Q: The target is a Cupin type-2 domain-containing protein from Pseudomonadota.

Target sequence: MEPITLPPNGNAPVIRETEESVAPRGVHLYLHHFSGKLVNAPIQSSRFTIDPDCATDEDRHAVNEIWFISGGDLDVFYDGTWHAVKNGDSLYFAPWRPHLARNTGTAQVQVFSVWWA

Starting minibinder sequence: QNYNSWFSKRQQEMMLKYLAEKAAKEGGGLSAEEVEEKAREKFDSMPWQQKAMLLRFAEEEERARQ

The predicted pose of the binder on its target:
Amino acid sequence: MEPITLPPNGNAPVIRETEESVAPRGVHLYLHHFSGKLVNAPIQSSRFTIDPDCATDEDRHAVNEIWFISGGDLDVFYDGTWHAVKNGDSLYFAPWRPHLARNTGTAQVQVFSVWWA
Amino acid sequence: QNYNSWFSKRQQEMMLKYLAEKAAKEGGGLSAEEVEEKAREKFDSMPWQQKAMLLRFAEEEERARQ
Repeated sequence: MEPITLPPNGNAPVIRETEESVAPRGVHLYLHHFSGKLVNAPIQSSRFTIDPDCATDEDRHAVNEIWFISGGDLDVFYDGTWHAVKNGDSLYFAPWRPHLARNTGTAQVQVFSVWWA
Repeated sequence: QNYNSWFSKRQQEMMLKYLAEKAAKEGGGLSAEEVEEKAREKFDSMPWQQKAMLLRFAEEEERARQ
């Protein structure tokens, strides 16, 4: 077996979040920047939080998306059906299938989202 | 129904213009129709989180023109 050669280490491992000011009411968006300058990852990702009694709007898109849920429960609409989603669950949204989330609880809920082609 | 309903028609037009300008710069020799198709395809691939960032860039670019 050939020895493993490590790529040059030109970057620290931390990718800092940046908050986006354009987001739905009660939704707070933080983007991860996996640029080709630092990291050439096959995925993109974000973290967003949903305040009590707030919701995302409906979305659909060509890329695949996964959500990882923490901090509370959500009601999630996916492709015509509402799903009760518990703290710690994950969700997969297939290309072009409509989806949105509502926080009907009393605590802010955190979502880590990953998407890819 | 309207996907991404929190983006107004004007906001969507700004984002598409920005994408078209980037496609024209990157893909030298593309026709106007090809540029618009590429911009639409890119826009349609983006989840709302990515569109929020795109809108900020498009707004900054519009402000810089003034």

Every structure and binding effect discussed here, however plausible, is computed rather than measured.

How does the variant with W48R and Q49I bind compared with the starting design?

A: It is predicted to bind far more weakly, so the start remains the running best. The binder's Trp48 lies against a largely nonpolar target patch that includes Pro24, Val27, Leu29 and Phe48, while its Gln49 hydrogen-bonds to the target's Glu65 and Ser113. The variant has no reliable pose. Arginine brings charge to that patch and isoleucine cannot make those bonds, so either could be responsible.

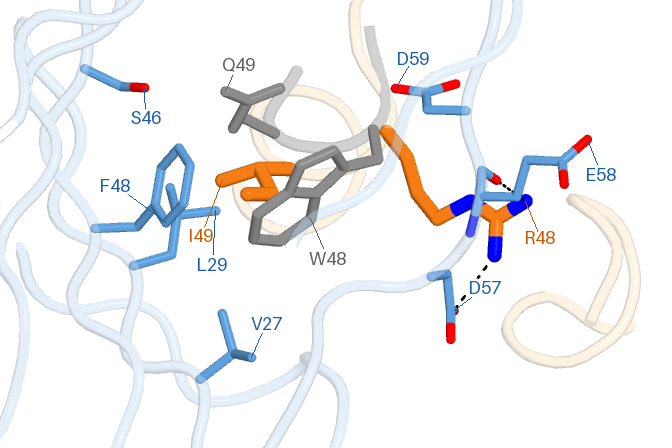
W48R and Q49I, with old side chains gray, new ones orange and target residues, including Val27, Leu29 and Phe48, blue. These views use one predicted model apiece and draw its polar contacts as dashes; the text goes by what most predictions agree on, which may be fewer bonds.

Q: With W48K and R56H, would the binder hold the target more firmly?

A: No, about as firmly in the prediction, and neither is kept. The binder's Lys48 trades the nonpolar patch for a salt bridge to the target's Asp59 and a hydrogen bond to the Glu58 backbone. These may offset the losses, which include the salt bridge from binder Arg56 to target Glu20.

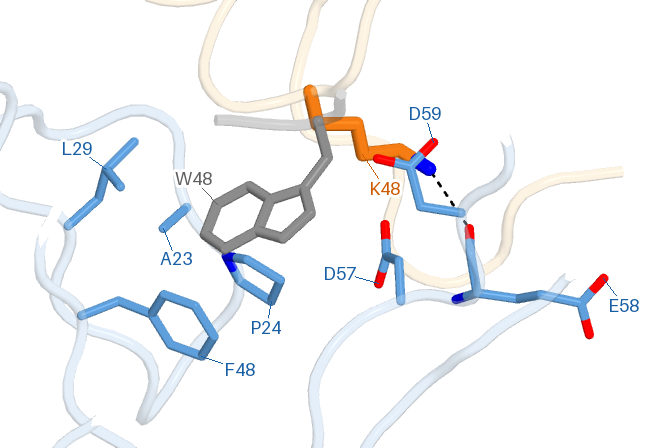
W48K near target residues Pro24, Leu29, Glu58 and Asp59.

Q: Do E37R and M53F cost anything in binding?

A: No, predicted binding improves, and this becomes the running best. Binder Met53 rests against the target's Glu20 and Leu31, whereas Phe53 meets Leu31 and His33, plausible partners for an aromatic ring. Position 37, in the binder's second helix, has no lasting contact either way, so Phe53 is the likelier contributor, though it is not tested alone.

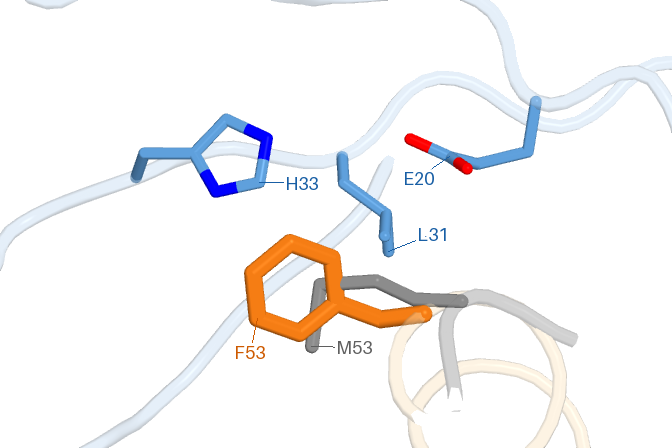
M53F beside target residues Glu20, Leu31 and His33.

Q: Do S45E, Q49D and F53N weaken or strengthen the grip?

A: They weaken the modelled grip greatly, leaving no dependable pose, and are dropped. The binder's Asp49 would put a shorter, negative side chain near the target's Glu65, and Asn53 would give up the ring against target Leu31 and His33. Binder Glu45 adds more negative charge near an acidic site. Any of these could contribute.

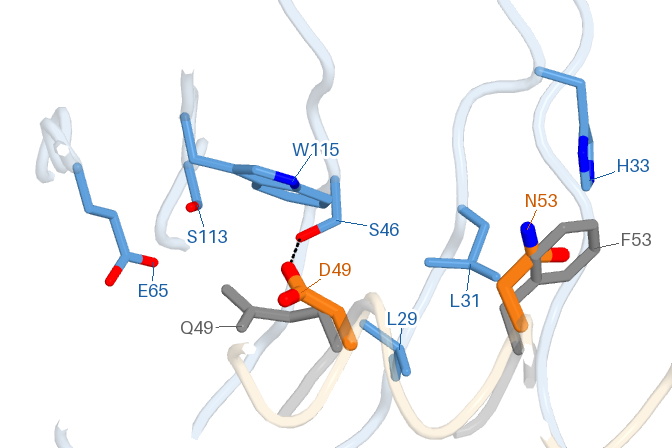
Q49D and F53N with target residues Leu31, His33, Glu65 and Ser113.

Q: Do N4D, S5G and W6F give the target a stronger partner than the running best?

A: Yes, a stronger predicted partner, and all are carried forward. In the binder's opening loop, Phe6 covers the target's Val22, Ala23, Pro24 and Asp57 as tryptophan does, while positions 4 and 5 lose their hydrogen bonds. Elsewhere, binder Gln49 gains a bond to target Ser46, and binder Asp44 takes over from Ser45 in bonding to the target's Ala62 backbone. The binder may sit better overall, but the local contacts do not explain the gain.

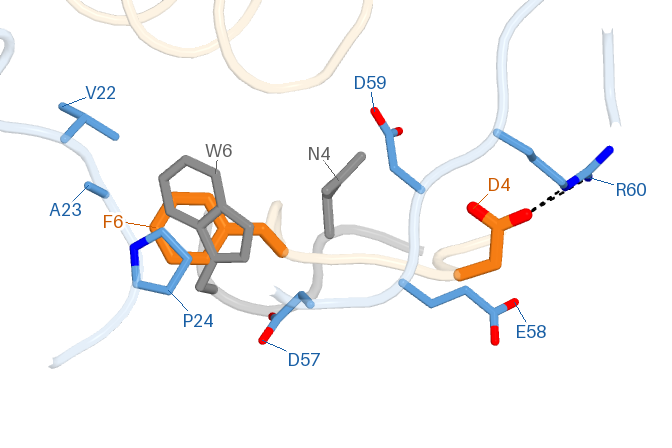
W6F and N4D near target residues Val22, Pro24, Asp57 and Glu58.

Q: True or false: Y3S with K22R strengthens binding.

A: False; computed binding is essentially unchanged, and the running best stands. The binder's Tyr3 has no stable contact, and Ser3 only grazes the target's Glu58 and Arg60. Position 22, in the binder's first helix, engages the target with neither side chain.

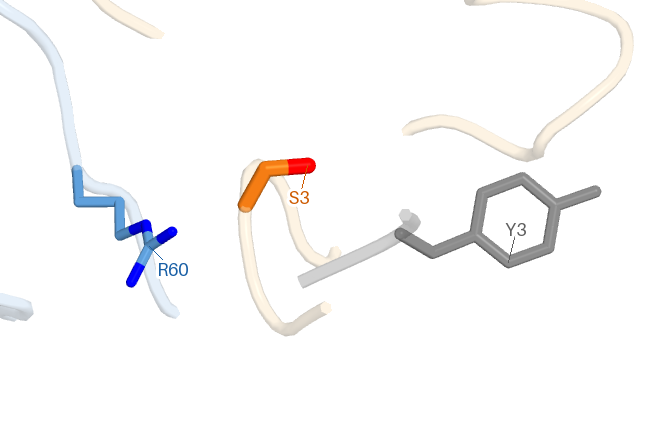
Y3S near target Arg60, with the old binder laid onto the new pose.

Q: How does the variant with Y3S, E33A and S45A compare with the running best?

A: It is expected to bind more weakly and is set aside. Binder Ser3 now leans on target Arg60, position 33 stays out of contact, and Ala45, like serine, only brushes the target loop around Ala62. The hydrogen bond from binder Gln49 to target Ser46 disappears, which may be an indirect cost.

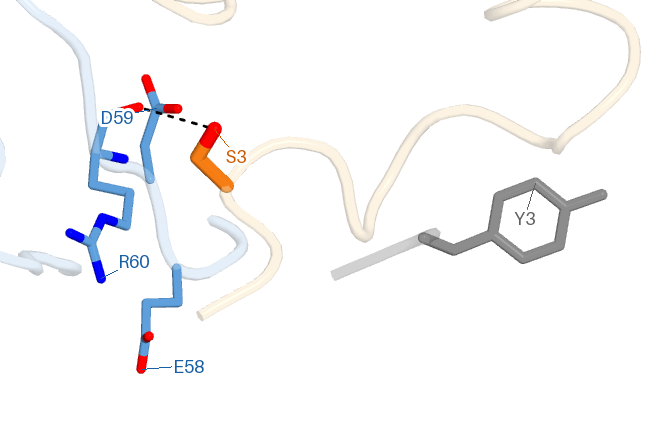
Y3S near target Glu58, Asp59 and Arg60, with the old binder overlaid on the new pose.

Q: Would Y3S and S45A alone give a firmer hold?

A: No, the predicted hold is again less firm, so the loss does not require E33A, and the pair is not kept. Neither new side chain makes substantial contact, yet binder Gln49 again loses its bond to target Ser46.

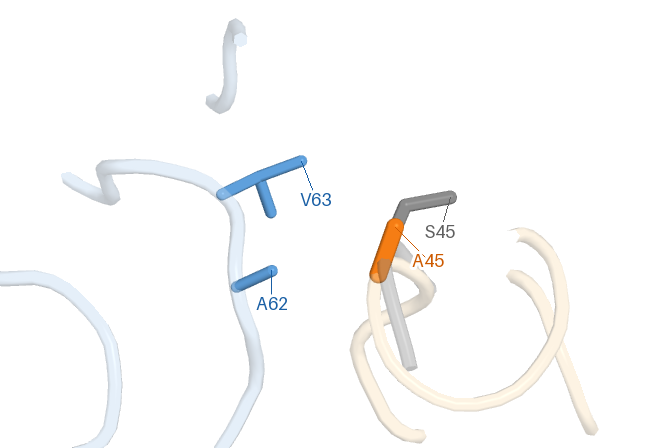
S45A beside target residues Ala62 and Val63.

Q: Is there a binding cost to N2E with W48I?

A: Yes, a large predicted cost, and both are discarded. The binder's Ile48 keeps its backbone hydrogen bond to target Asp59 but loses the nonpolar patch. Isoleucine probably lacks tryptophan's reach, and it cannot compensate with a salt bridge as lysine may. Binder position 2 has little contact either way, making it the less likely cause.

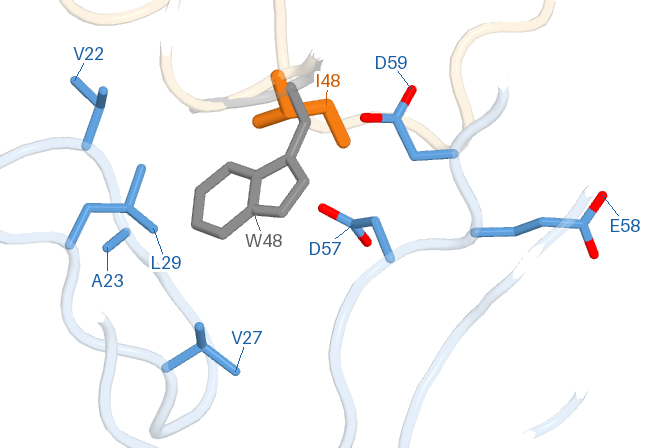
W48I among target residues Ala23, Val27, Leu29 and Asp59.

Q: Is the grip weakened or strengthened by N2T, F6N and D44E?

A: It is greatly weakened in the model, so the running best stays. Binder Asn6 bonds to the target's Glu58 backbone but leaves the Val22, Ala23 and Pro24 surface that phenylalanine covers. The binder's Glu44 keeps aspartate's contacts, and Thr2 makes no steady ones. Lost nonpolar packing is a plausible cause, even though binder Phe7 now reaches target Val22.

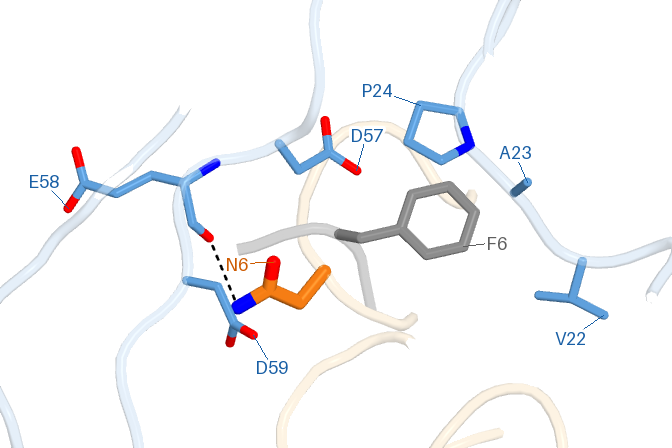
F6N near target residues Val22, Ala23, Pro24 and Glu58.

Q: Does the target get a stronger partner from F6G, K51R and A52Q?

A: Yes, the prediction is a stronger partner, which becomes the running best. The binder gives up the Phe6 ring, but its third helix gains contacts. Where Ala52 touches only the target's Val22, Gln52 also lies along Glu20, Ala23 and Leu29 and hydrogen-bonds to the Val22 backbone. Binder Arg51 forms a salt bridge with target Asp59 that lysine does not, and binder Gly5 pairs backbones with target Glu58. Gln52 may partly take over the ring's job.

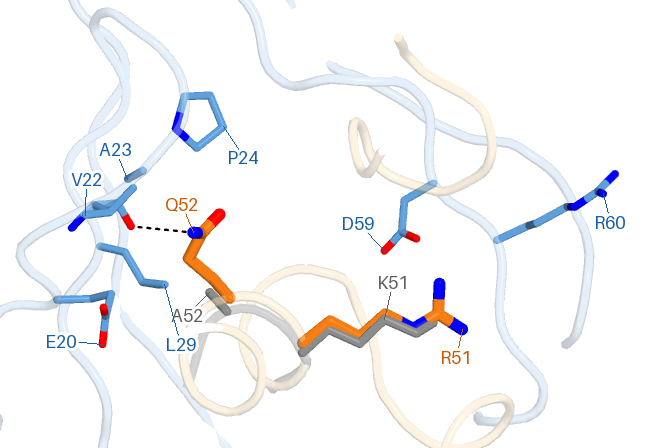
A52Q and K51R with target residues Glu20, Val22, Ala23 and Asp59.

Q: True or false: K25E, G27N and R56M strengthen binding.

A: False; predicted binding gets weaker, and none is kept. Binder Met56 cannot reproduce arginine's salt bridge to target Glu20 and scarcely reaches it, while binder positions 25 and 27 stay off the interface. The lost charge pair is a likely cause, although its loss is tolerated alongside W48K, perhaps through compensation.

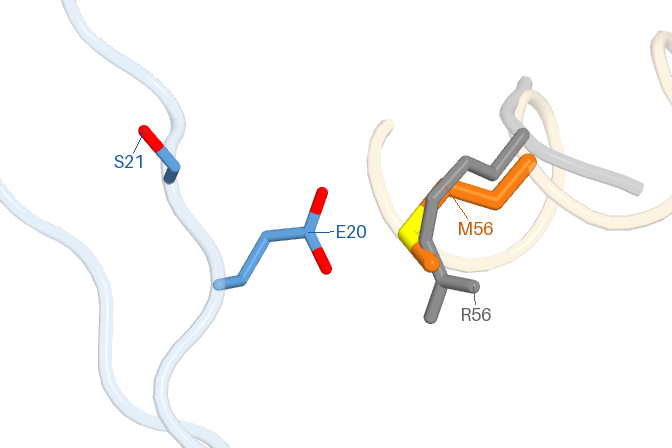
R56M beside target residues Glu20 and Ser21.

Q: How does binding compare with the running best after D4G, D44V and Q52I?

A: It is computed to be far weaker, and the variant is dropped. Binder Ile52 still touches the target's Glu20, Val22 and Leu29 but loses Ala23 and the bond to the Val22 backbone. Contacts at binder positions 4 and 44 are unchanged, which points to glutamine's amide without isolating it.

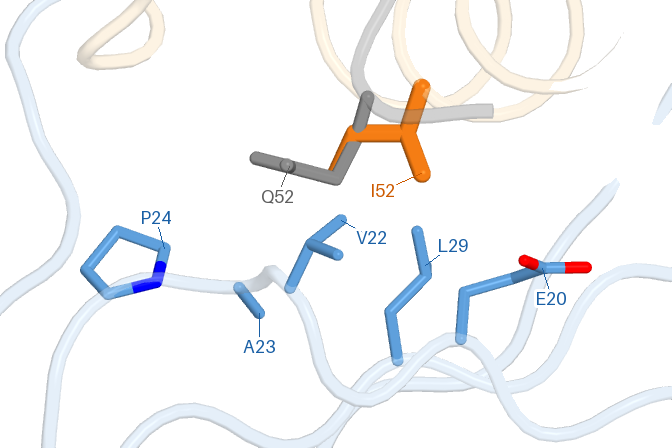
Q52I among target residues Glu20, Val22, Ala23 and Leu29.

Q: Would a binder carrying P47L, Q50H and Q52I hold on more firmly?

A: No, far less firmly by prediction, so these are not adopted. In the running best, Pro47 nestles against the target's His61, Val63 and Trp115, and binder Gln50 hydrogen-bonds to target Gln44 and Trp115. Changing both along with Gln52 may disturb how the third helix docks, but there is no trustworthy pose to show it.

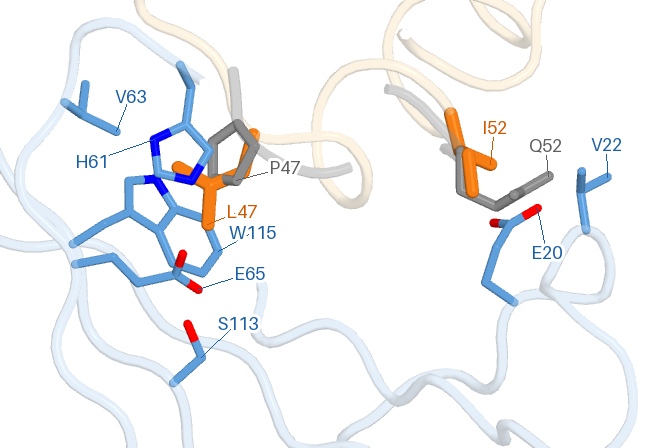
P47L and Q52I with target residues Val22, His61, Val63 and Trp115.

Q: Do D4Q, P47W and Q52M cost any binding?

A: Yes, much of the predicted binding is lost, no convincing pose emerges, and the running best is unchanged. Tryptophan may be too bulky for the space binder Pro47 fills, and methionine cannot make Gln52's side-chain bond to target Val22. The binder's Asp4 has little contact to lose.

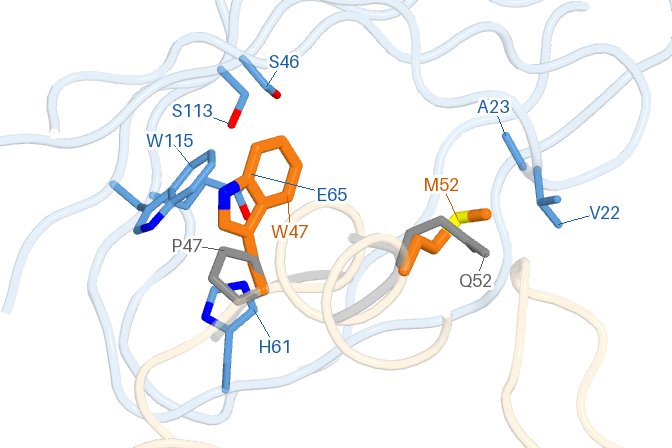
P47W and Q52M laid onto the earlier design's pose, near target Val22, His61 and Trp115.

Q: Do E13Q and S45A loosen or tighten the grip?

A: Neither; the modelled grip is essentially unchanged, and they are not carried forward. Binder position 13 makes no lasting contact, and position 45 only skims the target's Ala62 and Val63, so the serine hydroxyl seems dispensable here.

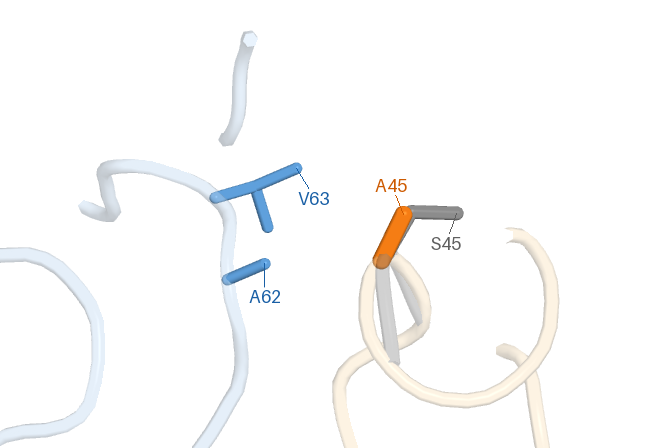
S45A next to target residues Ala62 and Val63.

Q: On this running best, do Y3S and S45A make a stronger partner?

A: No, an equivalent one in the prediction, so the running best holds. Both binder positions remain at the fringe of the interface. The same pair hurts the earlier design, but here binder Gln49 keeps its bond to target Ser46, which may explain the difference.

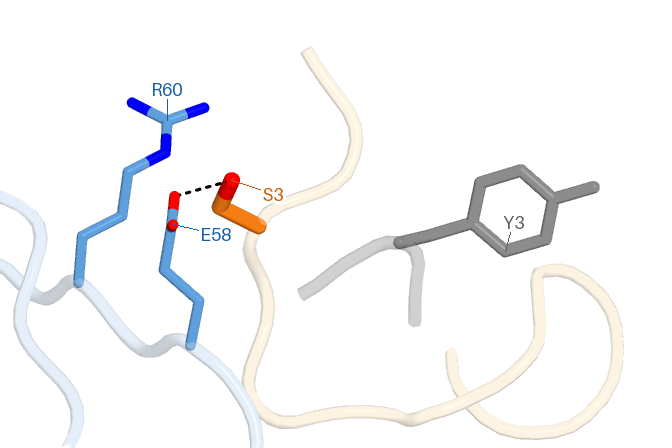
Y3S near target Glu58 and Arg60, with the old binder superimposed on the new pose.

Q: True or false: G6F, G27D and Q52A improve binding.

A: False; binding is expected to weaken, and they are left out. Binder Phe6 regains its packing, but Ala52 retains only a contact with target Val22, and binder Asp27 makes no steady contact. The links from binder Arg51 to target Asp59 and from binder Gly5 to target Glu58 also vanish. The ring apparently cannot make up for these losses.

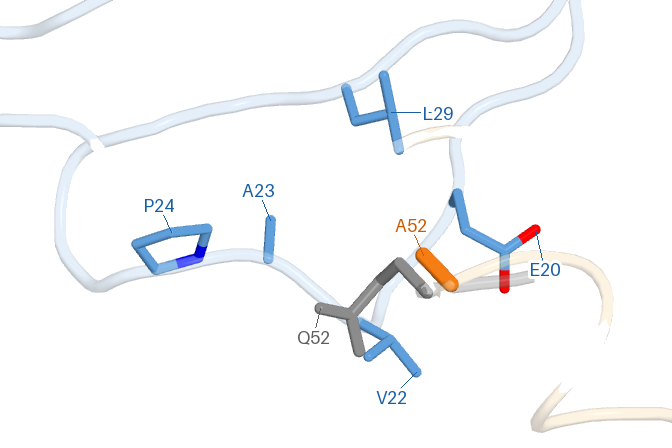
Q52A among target residues Glu20, Val22, Ala23 and Leu29.

Q: How does the variant with P47G, W48K and Q52V bind relative to the running best?

A: Far more weakly in the model, with no credible pose, and it is not kept. Lys48 is tolerated in an earlier binder, but here glycine also removes proline's packing and rigidity, and valine removes the amide that bonds to target Val22. Together these losses may be too much to absorb.

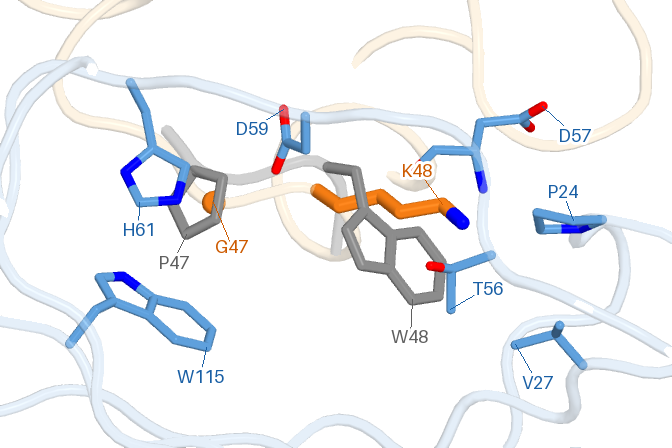
W48K and P47G laid onto the earlier design's pose, near target Pro24, Asp59, His61 and Trp115.

Q: Which design is best overall?

A: The one combining N4D, S5G, W6G, E37R, K51R, A52Q and M53F. It is predicted to bind far better than the start, with a confidently modelled interface.

Final sequence: QNYDGGFSKRQQEMMLKYLAEKAAKEGGGLSAEEVERKAREKFDSMPWQQRQFLLRFAEEEERARQ

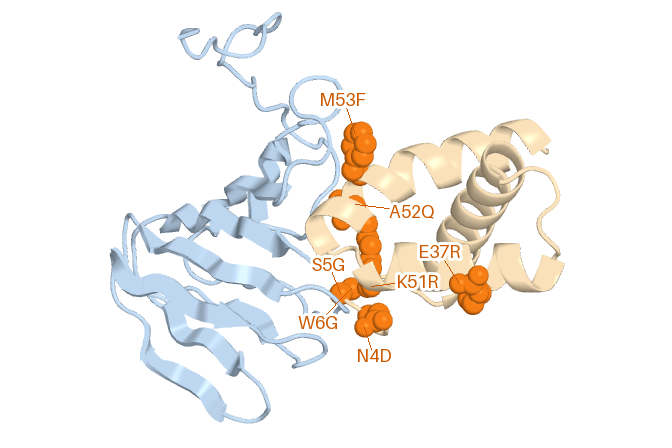
The final complex, with the target pale blue, the binder pale orange and side chains that differ from the start as orange spheres.

Q: What does this target want from a binder?

A: The predictions favor an interface carried by Pro47 and the third helix, though grouped replacements leave individual credit uncertain. They favor compact proline at 47 against the target's His61, Val63 and Trp115, and a large aromatic at 48 on its nonpolar patch, with lysine a possible substitute in some settings. Glutamines suit binder positions 49, 50 and 52, where they both pack and hydrogen-bond: 49 to the target's Ser46, Glu65 and Ser113, 50 to its Gln44 and Trp115, and 52 to its Val22 backbone.

They also favor phenylalanine at 53 against target Leu31 and His33, and arginines at 51 and 56 facing target Asp59 and Glu20. Binder Gly5 and Asp44 add backbone hydrogen bonds, and the ring at 6 appears dispensable once Arg51 and Gln52 are present. The changes to avoid are those found in weaker predicted binders: replacing Pro47, putting isoleucine or arginine at 48, placing an acid at 49, or exchanging the amides at 49 and 52 for nonpolar side chains.